Sequence changes in a minibinder against a DUF2007 domain-containing protein

The target was the DUF2007 domain-containing protein from Hirschia baltica.

Target sequence: MIEILRTNDPVKLSYAMTLLTEAGCDPFQADQFTSSIEGSIGAIPRRILVPDDRVDAARLALKVLEENE

Starting minibinder sequence: MSLREEIIELLKEFEEIAKENFPDLAEAAKEVRKKFENLSDEELKREQIRLLYKLAYKLFKKIKTVEDEELRKKLKSIHKRLVMAMIKIAQQ

Predicted starting complex, target first:
């Protein structure tokens, strides 16, 4: 699994997951602890991972997202 | 069929699917289709991904509100086809 996106923007994260899924990249959102005890939800970015053999397709789909957001 | 022509046909289908329940969305699709039909190749090359992206994002937000499973499936299919069209353009 290769990290292809890291963001603390929940809107970007959600739409990126949709675009990657539709492009067949089998994305996985890595869990991060966000409990109220830890206090810093916006300070811990979320990561999207894809299988190694999907990386090129994933980068192309994300190019569409990032150049037009 | 050219990619431009495929996109025009996709947008016609989107308009038809959306016109009854989401007339504002159908009108947005129609406006983009008119641009794909009428702009020069050079003008369209500059704007085509931006036009498709804005429409796809509006559709994505609307899909979240759809309770009818059959309609939601049709709109999700349209969204996937818009995304794949943008990816094909970006590969050029």
């Amino acid at each position: 699994m290769i990290e292809i996106l890291r963001t603390n923007d929940p809107v970007k994260l959600s739409y990126a997951m949709t675009l990657l899924t539709e492009a067949g990249c089998d994305p996985f959102q890595a869990d991060q602890f966000t409990s109220s005890i830890e206090g810093s939800i916006g300070a811990i970015p979320r990561r999207i991972l894809v299988p190694d053999d999907r990386v090129d397709a994933a980068r192309l789909a994300l190019k569409v997202l990032e150049e037009n957001e | 069929m050219s990619l431009r022509e495929e996109i025009i046909e996709l947008l016609k289908e989107f308009e038809e699917i959306a016109k009854e329940n989401f007339p504002d969305l159908a009108e947005a699709a129609k406006e983009v289709r008119k641009k794909f039909e009428n702009l020069s190749d050079e003008e369209l090359k500059r704007e085509q991904i931006r036009l498709l992206y804005k429409l796809a994002y509006k559709l994505f937000k609307k899909i979240k509100t759809v309770e009818d499973e059959e309609l939601r499936k049709k709109l999700k299919s349209i969204h996937k086809r818009l995304v794949m069209a943008m990816i094909k353009i970006a590969q050029q």

All structures and binding effects described here were inferred by computation, not observed in experiments.

The first mutant combined p.Ile49Val and p.Tyr53Ile in the binder's third helix, and its predicted affinity fell far below that of the starting design, its parent. Binder Ile49 had only grazed target Asn68, but Tyr53 had rested against target Tyr15, Leu65, Asn68 and Glu69. The mutant could not be placed reliably on the target. Isoleucine probably could not cover the surface reached by the ring, although the two changes were not separated.

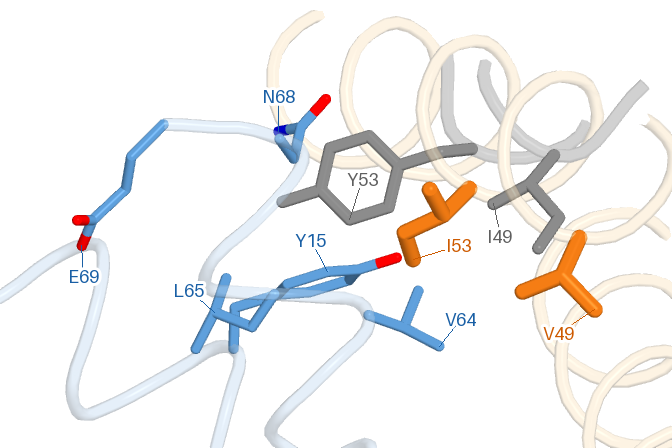
Binder changes p.Tyr53Ile and p.Ile49Val near target Tyr15, Leu65, Asn68 and Glu69, with old side chains gray, new ones orange and target residues blue. In every panel, a dashed line is a polar contact in that particular model; only those that persist from model to model count as bonds in the text.

Together, p.Arg46Lys and p.Ala90Leu were predicted to stabilize the complex. Binder position 46, in the third helix, made no lasting target contact with either side chain. In the fourth helix, Ala90 had scarcely reached target Leu60, Lys63 and Val64, whereas leucine settled against them, and binder Tyr53 gained contact with target Val64. The longer nonpolar side chain plausibly filled space that alanine left open. This mutant became the parent, carrying both changes forward.

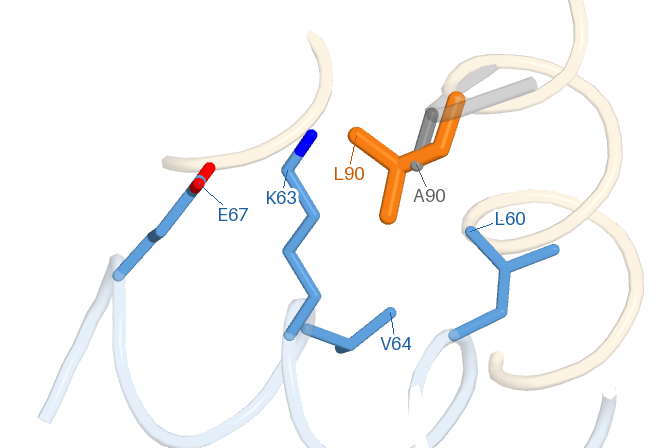
Binder change p.Ala90Leu beside target Leu60, Lys63, Val64 and Glu67.

With p.Arg50Tyr and p.Tyr57Arg, both in the third helix, predicted affinity fell sharply. Binder position 50 still only brushed target Asn68, and Arg57 lay against target Tyr15 as the tyrosine had. The contacts alone did not explain the loss, though a flexible, charged side chain may be a poorer partner for that ring. The parent was kept.

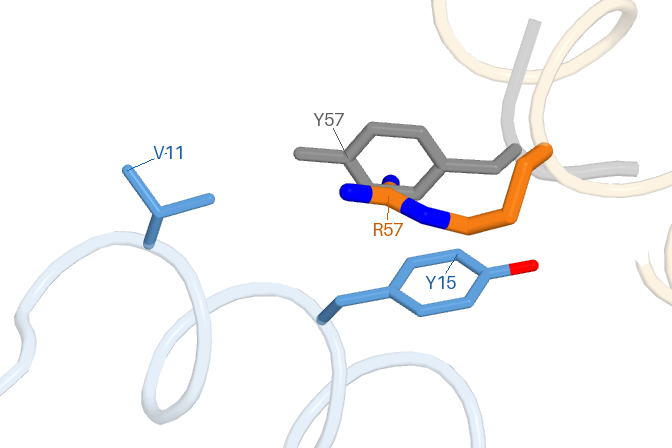
Binder change p.Tyr57Arg beside target Val11 and Tyr15.

The pair p.Ala56Ile and p.Gln91Ile was predicted to be severely damaging. In the parent, Ala56 in the third helix had lightly touched target Tyr15, and Gln91 near the end of the fourth had leaned on target Leu60. No dependable arrangement emerged for the mutant, which was discarded. Isoleucine branches close to the backbone and might have crowded either site, but the cause remained unclear.

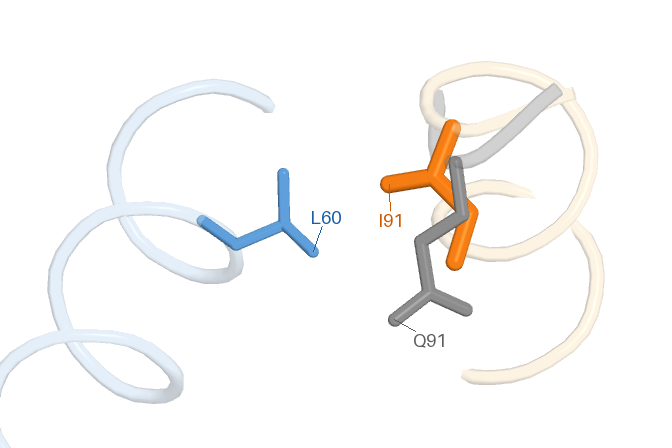
Binder change p.Gln91Ile near target Leu60, with the mutant overlaid on the parent's pose.

Introducing p.Ile49Trp and p.Phe60Tyr into the third helix was expected to hurt. Where Ile49 had skimmed target Asn68, tryptophan reached target Lys63, Val64 and Glu69 and hydrogen-bonded to the backbone of Glu66. Binder Tyr60 kept the contacts with target Tyr15 and Thr18 and added a hydrogen bond to Ser14. However, binder Tyr53 exchanged target Tyr15 and Asn68 for Glu66 and Glu67. The new interactions may have come at the cost of a better existing fit, and neither change was kept.

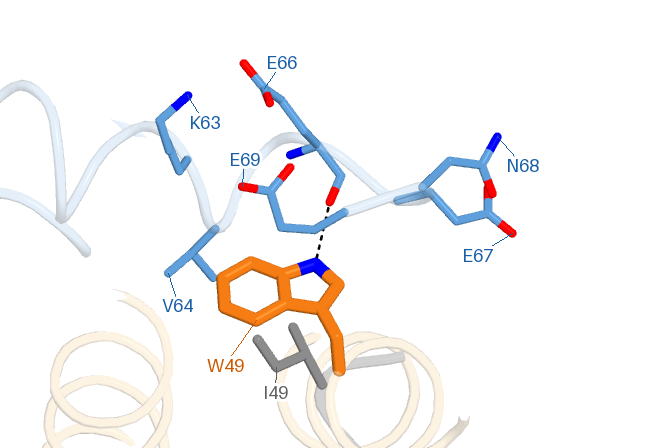
Binder change p.Ile49Trp among target Lys63, Val64, Glu66, Asn68 and Glu69.

The changes p.Ala56Leu and p.Ile87Val were predicted to destabilize the complex greatly. Binder Leu56 remained as marginal a neighbor of target Tyr15 as alanine had been, and Val87, in the fourth helix, still met target Leu60 and Ala61. With the partners unchanged, the reason was uncertain: valine may have filled its space less snugly, or leucine may have strained the binder's own packing. Both were dropped.

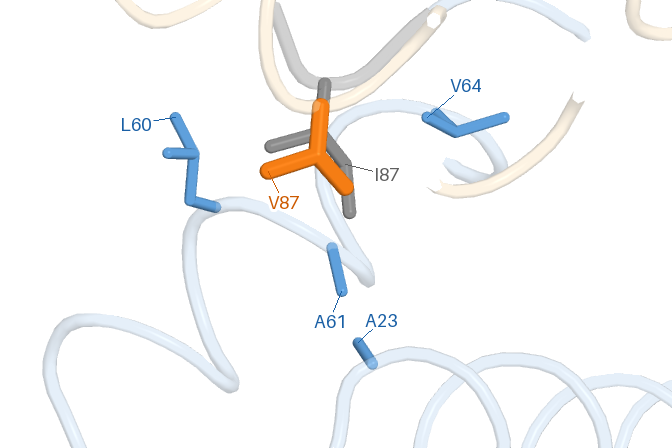
Binder change p.Ile87Val near target Ala23, Leu60, Ala61 and Val64.

When p.Met86Phe and p.Leu90Val were made in the fourth helix, predicted affinity fell steeply. The parent's Met86 had lain against target Val64, and its Leu90 against target Leu60, Lys63 and Val64. The mutant had no trustworthy placement and was set aside. A rigid ring might not fit where methionine could bend, and valine might give up the reach that leucine had supplied.

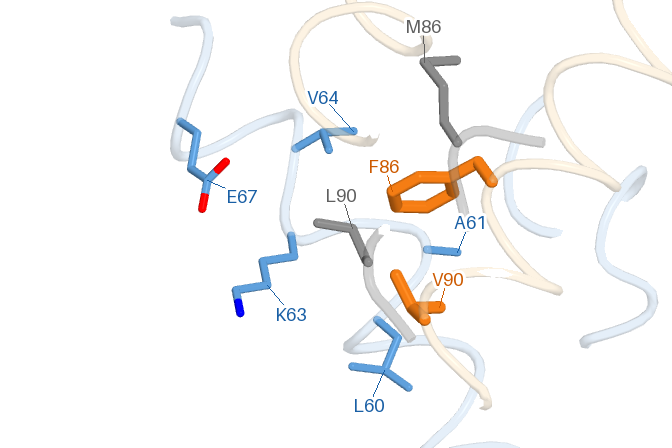
Binder changes p.Leu90Val and p.Met86Phe near target Leu60, Lys63 and Val64.

A mutant carrying p.Tyr53Glu and p.Gln91Trp was predicted to form a much less stable complex. Binder Tyr53 had spanned target Tyr15, Val64, Leu65, Asn68 and Glu69, while Gln91 had met target Leu60. How the mutant would sit was unresolved. Glutamate would replace a broad ring with a negative charge beside nonpolar residues and target Glu69, a likely penalty, though the bulky tryptophan could also have contributed. The parent stayed.

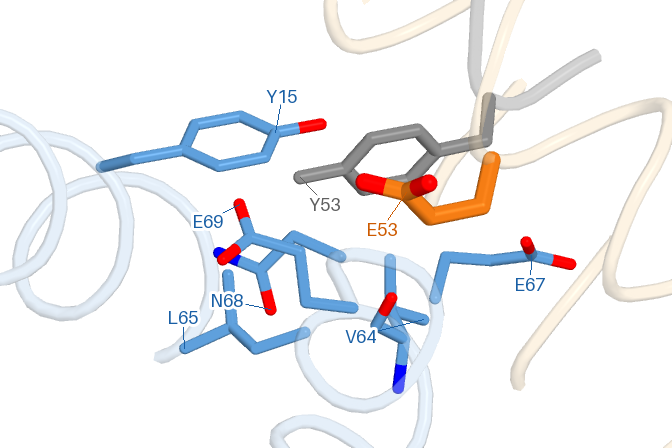
Binder change p.Tyr53Glu near target Tyr15, Val64, Leu65 and Glu69.

Combining p.Ile49Tyr with p.Met84Leu was expected to hurt badly. Binder Ile49 had made only glancing contact with target Asn68, and Met84, in the fourth helix, had covered target Ala23. The modelled complex was too uncertain to show new contacts, so added bulk at 49 could not be distinguished from altered shape at 84 as the cause. Neither change went forward.

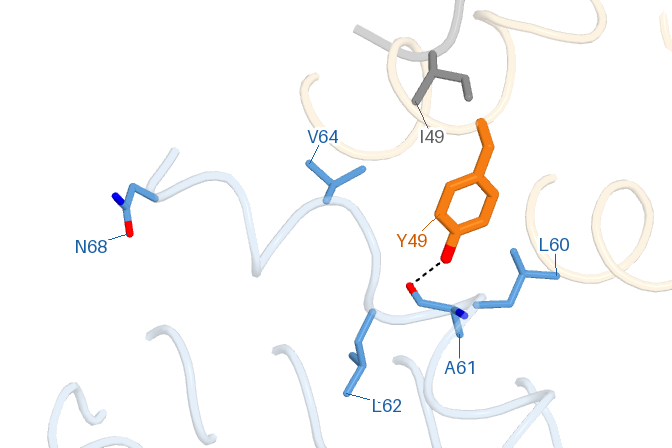
Binder change p.Ile49Tyr with target Leu60, Ala61, Val64 and Asn68.

For p.Tyr57Ile with p.Met86Leu, the prediction was a large fall in affinity. The original binder residues had contacted target Tyr15 and Val64, respectively, and the mutant lacked a credible bound position. Both replacements were nonpolar, which suggested that hydrophobicity without a suitable shape was insufficient at one or both sites. The parent was retained.

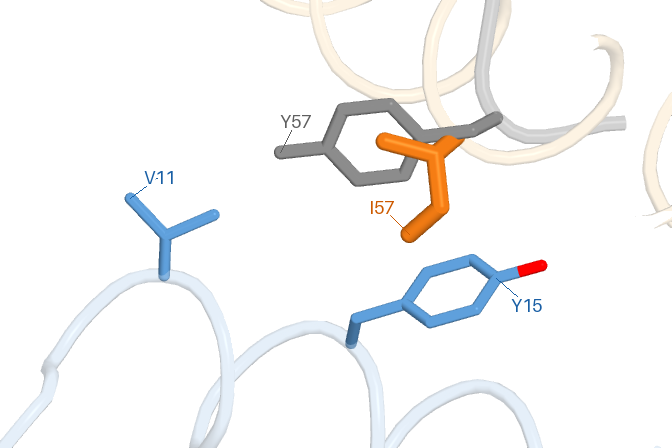
Binder change p.Tyr57Ile beside target Val11 and Tyr15.

Next, p.Tyr53Asn and p.Gln91Trp were predicted to be highly damaging. Binder Asn53 touched target Val64 and hydrogen-bonded to its backbone and to target Asn68, but lacked the tyrosine's contacts with target Tyr15, Leu65 and Glu69. Binder Trp91 met target Leu60 just as glutamine had. The hydrogen bonds apparently did not repay the lost ring surface, perhaps because polar groups must shed water to pair. Tryptophan's share was unknown, and the mutant was dropped.

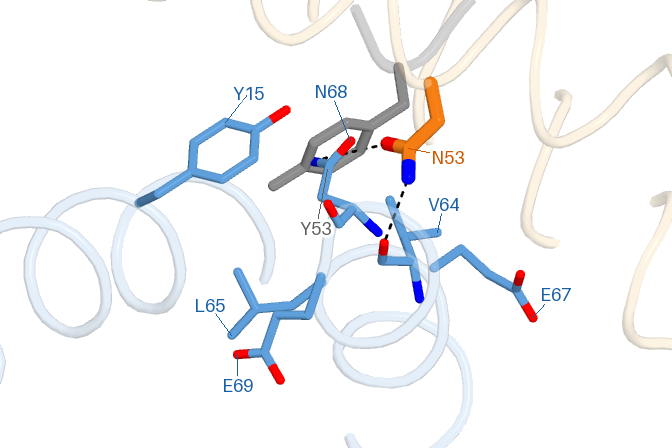
Binder change p.Tyr53Asn near target Tyr15, Val64, Leu65 and Asn68.

With p.Glu42His and p.Tyr57Phe, predicted affinity rose. Binder position 42, in a loop, had no persistent target contact before or after. Phe57 kept the contact with target Tyr15 and added target Val11, while binder Ile87 and Leu90 lost theirs with target Leu60. A ring without a hydroxyl may suit the nonpolar valine, and removing a negative charge may suit this acidic target, but neither effect was isolated. Both changes entered the new parent.

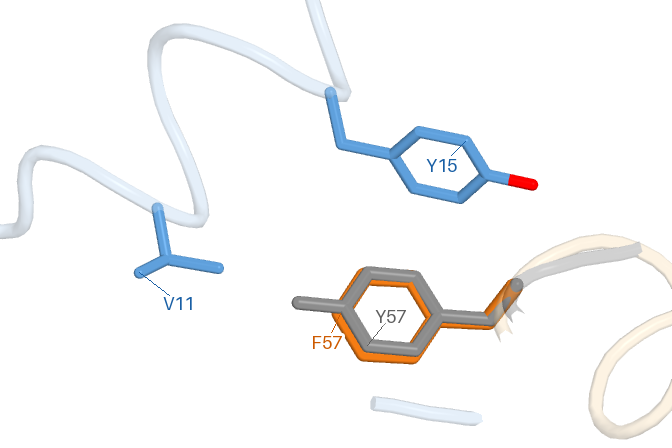
Binder change p.Tyr57Phe beside target Val11 and Tyr15.

The combination of p.Lys46Phe and p.Phe60Tyr was predicted to destabilize the complex. Binder position 46, previously without a stable contact, now just reached target Glu67 and Asn68. Binder Tyr60 stayed against target Tyr15 and Thr18 but replaced packing against Ser14 with a hydrogen bond, and binder Ile87 and Leu90 regained target Leu60. These contacts offered no clear explanation, although partly burying a hydroxyl can cost more than its bond returns. The parent was unchanged.

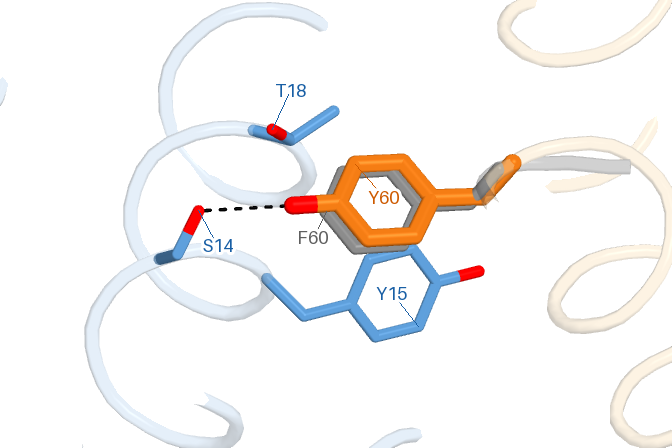
Binder change p.Phe60Tyr beside target Ser14, Tyr15 and Thr18.

In the fourth helix, p.Lys76Arg and p.Met86His were expected to hurt greatly. Binder position 76 remained at the fringe of target Glu22, and His86 still met target Val64. Elsewhere, binder Leu90 regained target Leu60, but Tyr53 lost target Glu69 and Met84 lost target Ala23. A polar ring was plausibly a poor substitute for methionine against valine and may have disturbed nearby packing. Neither change was adopted.

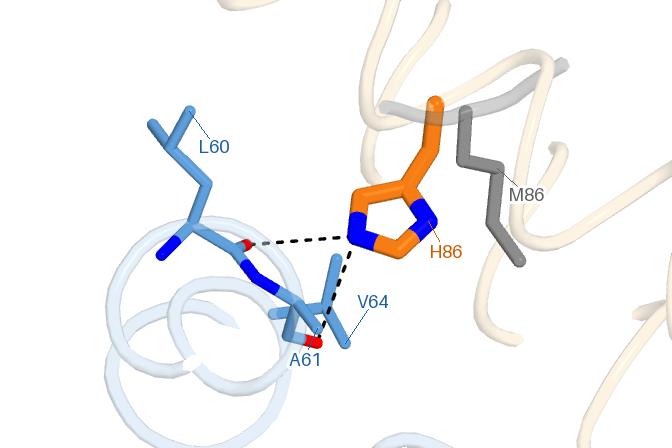
Binder change p.Met86His near target Leu60, Ala61 and Val64.

The changes p.Tyr53Trp and p.Leu90Trp sent predicted affinity far below the parent's. Binder Tyr53 had bridged target Tyr15 and the stretch around Val64 and Asn68, while Leu90 had rested on target Lys63. No convincing binding geometry was found for the mutant, and it was discarded. One or both tryptophans may have been too large to let the helices sit closely.

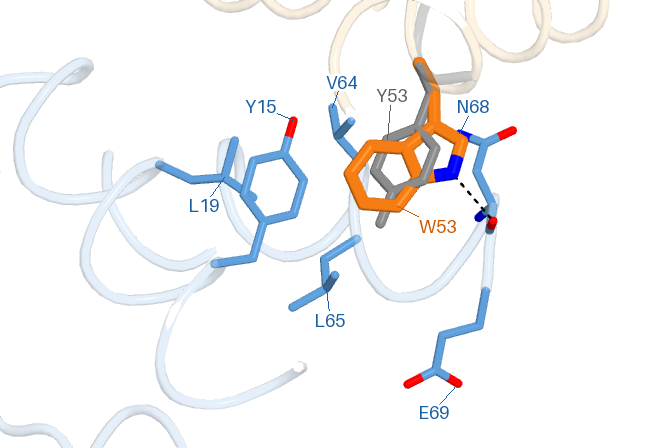
Binder change p.Tyr53Trp among target Tyr15, Leu19, Val64, Leu65 and Asn68.

Pairing p.Arg50Leu with p.Phe60Arg was predicted to be very damaging. Binder Arg50 had hardly engaged target Asn68, whereas Phe60 had lain across target Ser14, Tyr15 and Thr18. The mutant's position on the target was too uncertain to interpret. Exchanging a well-seated ring for a charged side chain seemed the likelier cause, and the parent was kept.

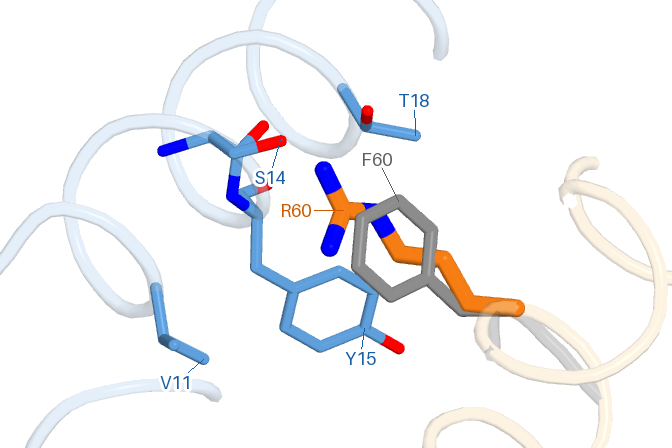
Binder change p.Phe60Arg near target Ser14, Tyr15 and Thr18, with the mutant overlaid on the parent's pose.

Together, p.Phe57Leu and p.His79Asn were predicted to destabilize the complex severely. Binder Phe57 had contacted target Val11 and Tyr15, and His79, in the fourth helix, had both nestled against and hydrogen-bonded to target Tyr15 and Glu22. The mutant could not be positioned with confidence and was not retained. Asparagine may have been too short to preserve those bonds, while leucine lacked a flat face to offer the target's tyrosine.

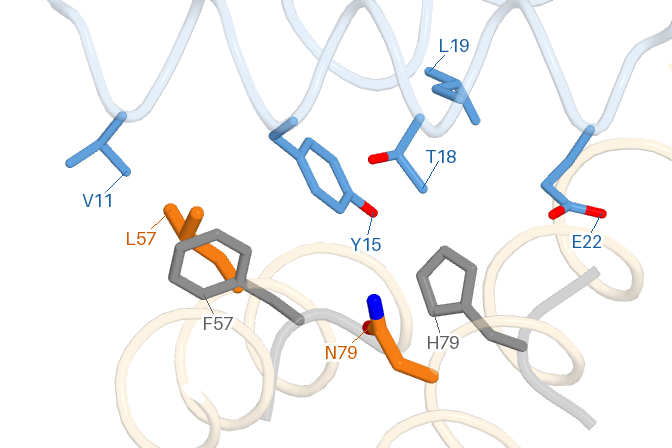
Binder changes p.His79Asn and p.Phe57Leu near target Val11, Tyr15 and Glu22.

After p.Phe57Lys and p.Leu90Tyr, predicted affinity fell. Binder Lys57 kept target Tyr15 but lost Val11. Binder Tyr90 extended beyond target Lys63 to Leu60 and Val64 and hydrogen-bonded to Glu67. Meanwhile, binder Ile87 regained target Leu60, Tyr53 lost target Glu69, and Phe60 lost target Ser14. Any benefit at position 90 may have been outweighed by removing the ring at 57, and the parent stayed.

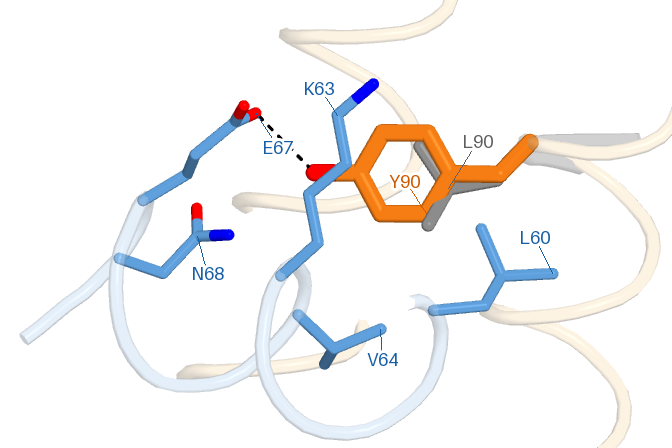
Binder change p.Leu90Tyr beside target Leu60, Lys63, Val64 and Glu67.

The pair p.Ile17Val and p.Phe57Tyr was predicted to be tolerated, leaving affinity about the same. Binder position 17, in the first helix, had no lasting target contact in either form. The restored Tyr57 kept target Tyr15 but lost Val11, while binder Ile87 regained target Leu60 and Phe60 lost target Ser14. This suggested that either ring could serve, and cautioned against crediting the earlier gain to phenylalanine alone. The parent was not replaced.

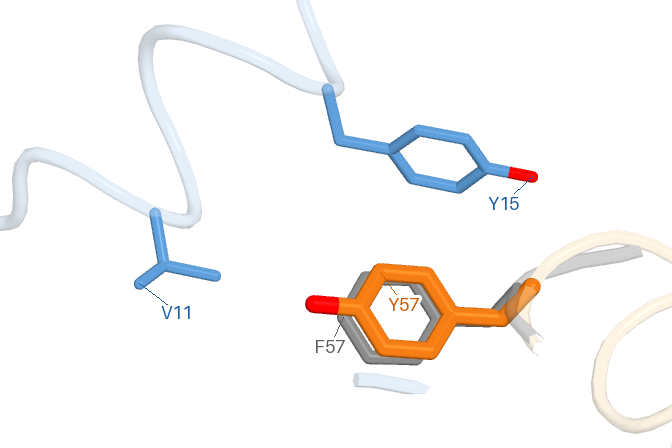
Binder change p.Phe57Tyr beside target Val11 and Tyr15.

The best design overall carried p.Glu42His, p.Arg46Lys, p.Tyr57Phe and p.Ala90Leu. Its predicted affinity was far above that of the starting design, and its interface was modelled with confidence.

Final sequence: MSLREEIIELLKEFEEIAKENFPDLAEAAKEVRKKFENLSDHELKKEQIRLLYKLAFKLFKKIKTVEDEELRKKLKSIHKRLVMAMIKILQQ

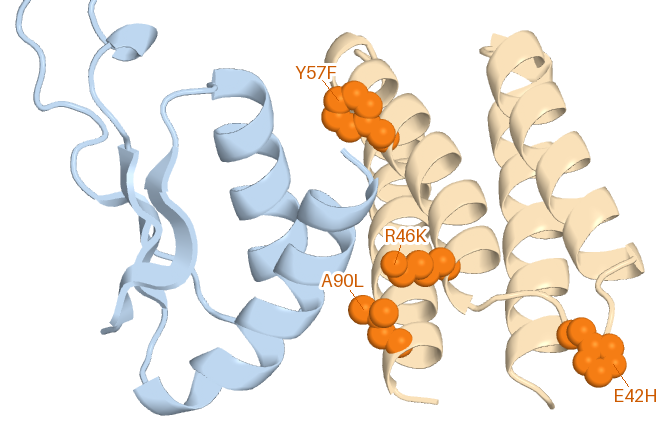
The whole final complex, with the target pale blue, the binder pale orange and the side chains that differ from the start as orange spheres.

The predictions favored a binder whose third helix surrounded target Tyr15 with aromatic rings. These were tyrosine at 53, which also reached target Val64, Leu65, Asn68 and Glu69; phenylalanine or tyrosine at 57; and phenylalanine at 60, which also covered target Ser14 and Thr18. On the binder's fourth helix, the favored design kept His79 hydrogen-bonded to target Tyr15 and Glu22, with a further bond from the backbone of binder Lys80 to that glutamate.

Along the rest of that helix, the predictions favored mostly medium-sized nonpolar side chains: Met84 against target Ala23, Met86 against target Val64, Ile87 against target Ala61 and Leu90 against target Lys63, followed by Gln91 against target Leu60. Binder Val83 met target Leu19 but, like Lys80, was never varied.

The predictions disfavored mutants that shrank or enlarged binder Tyr53, removed the ring at 57, put a hydroxyl or charge at 60, added bulk at 49 or 56, shortened His79 or Ile87, or replaced Met86 or Gln91. Because changes always came in pairs, each of these preferences remained an inference. Across the mutants, preserving closely fitted aromatic and nonpolar packing appeared to matter more to predicted affinity than adding hydrogen bonds.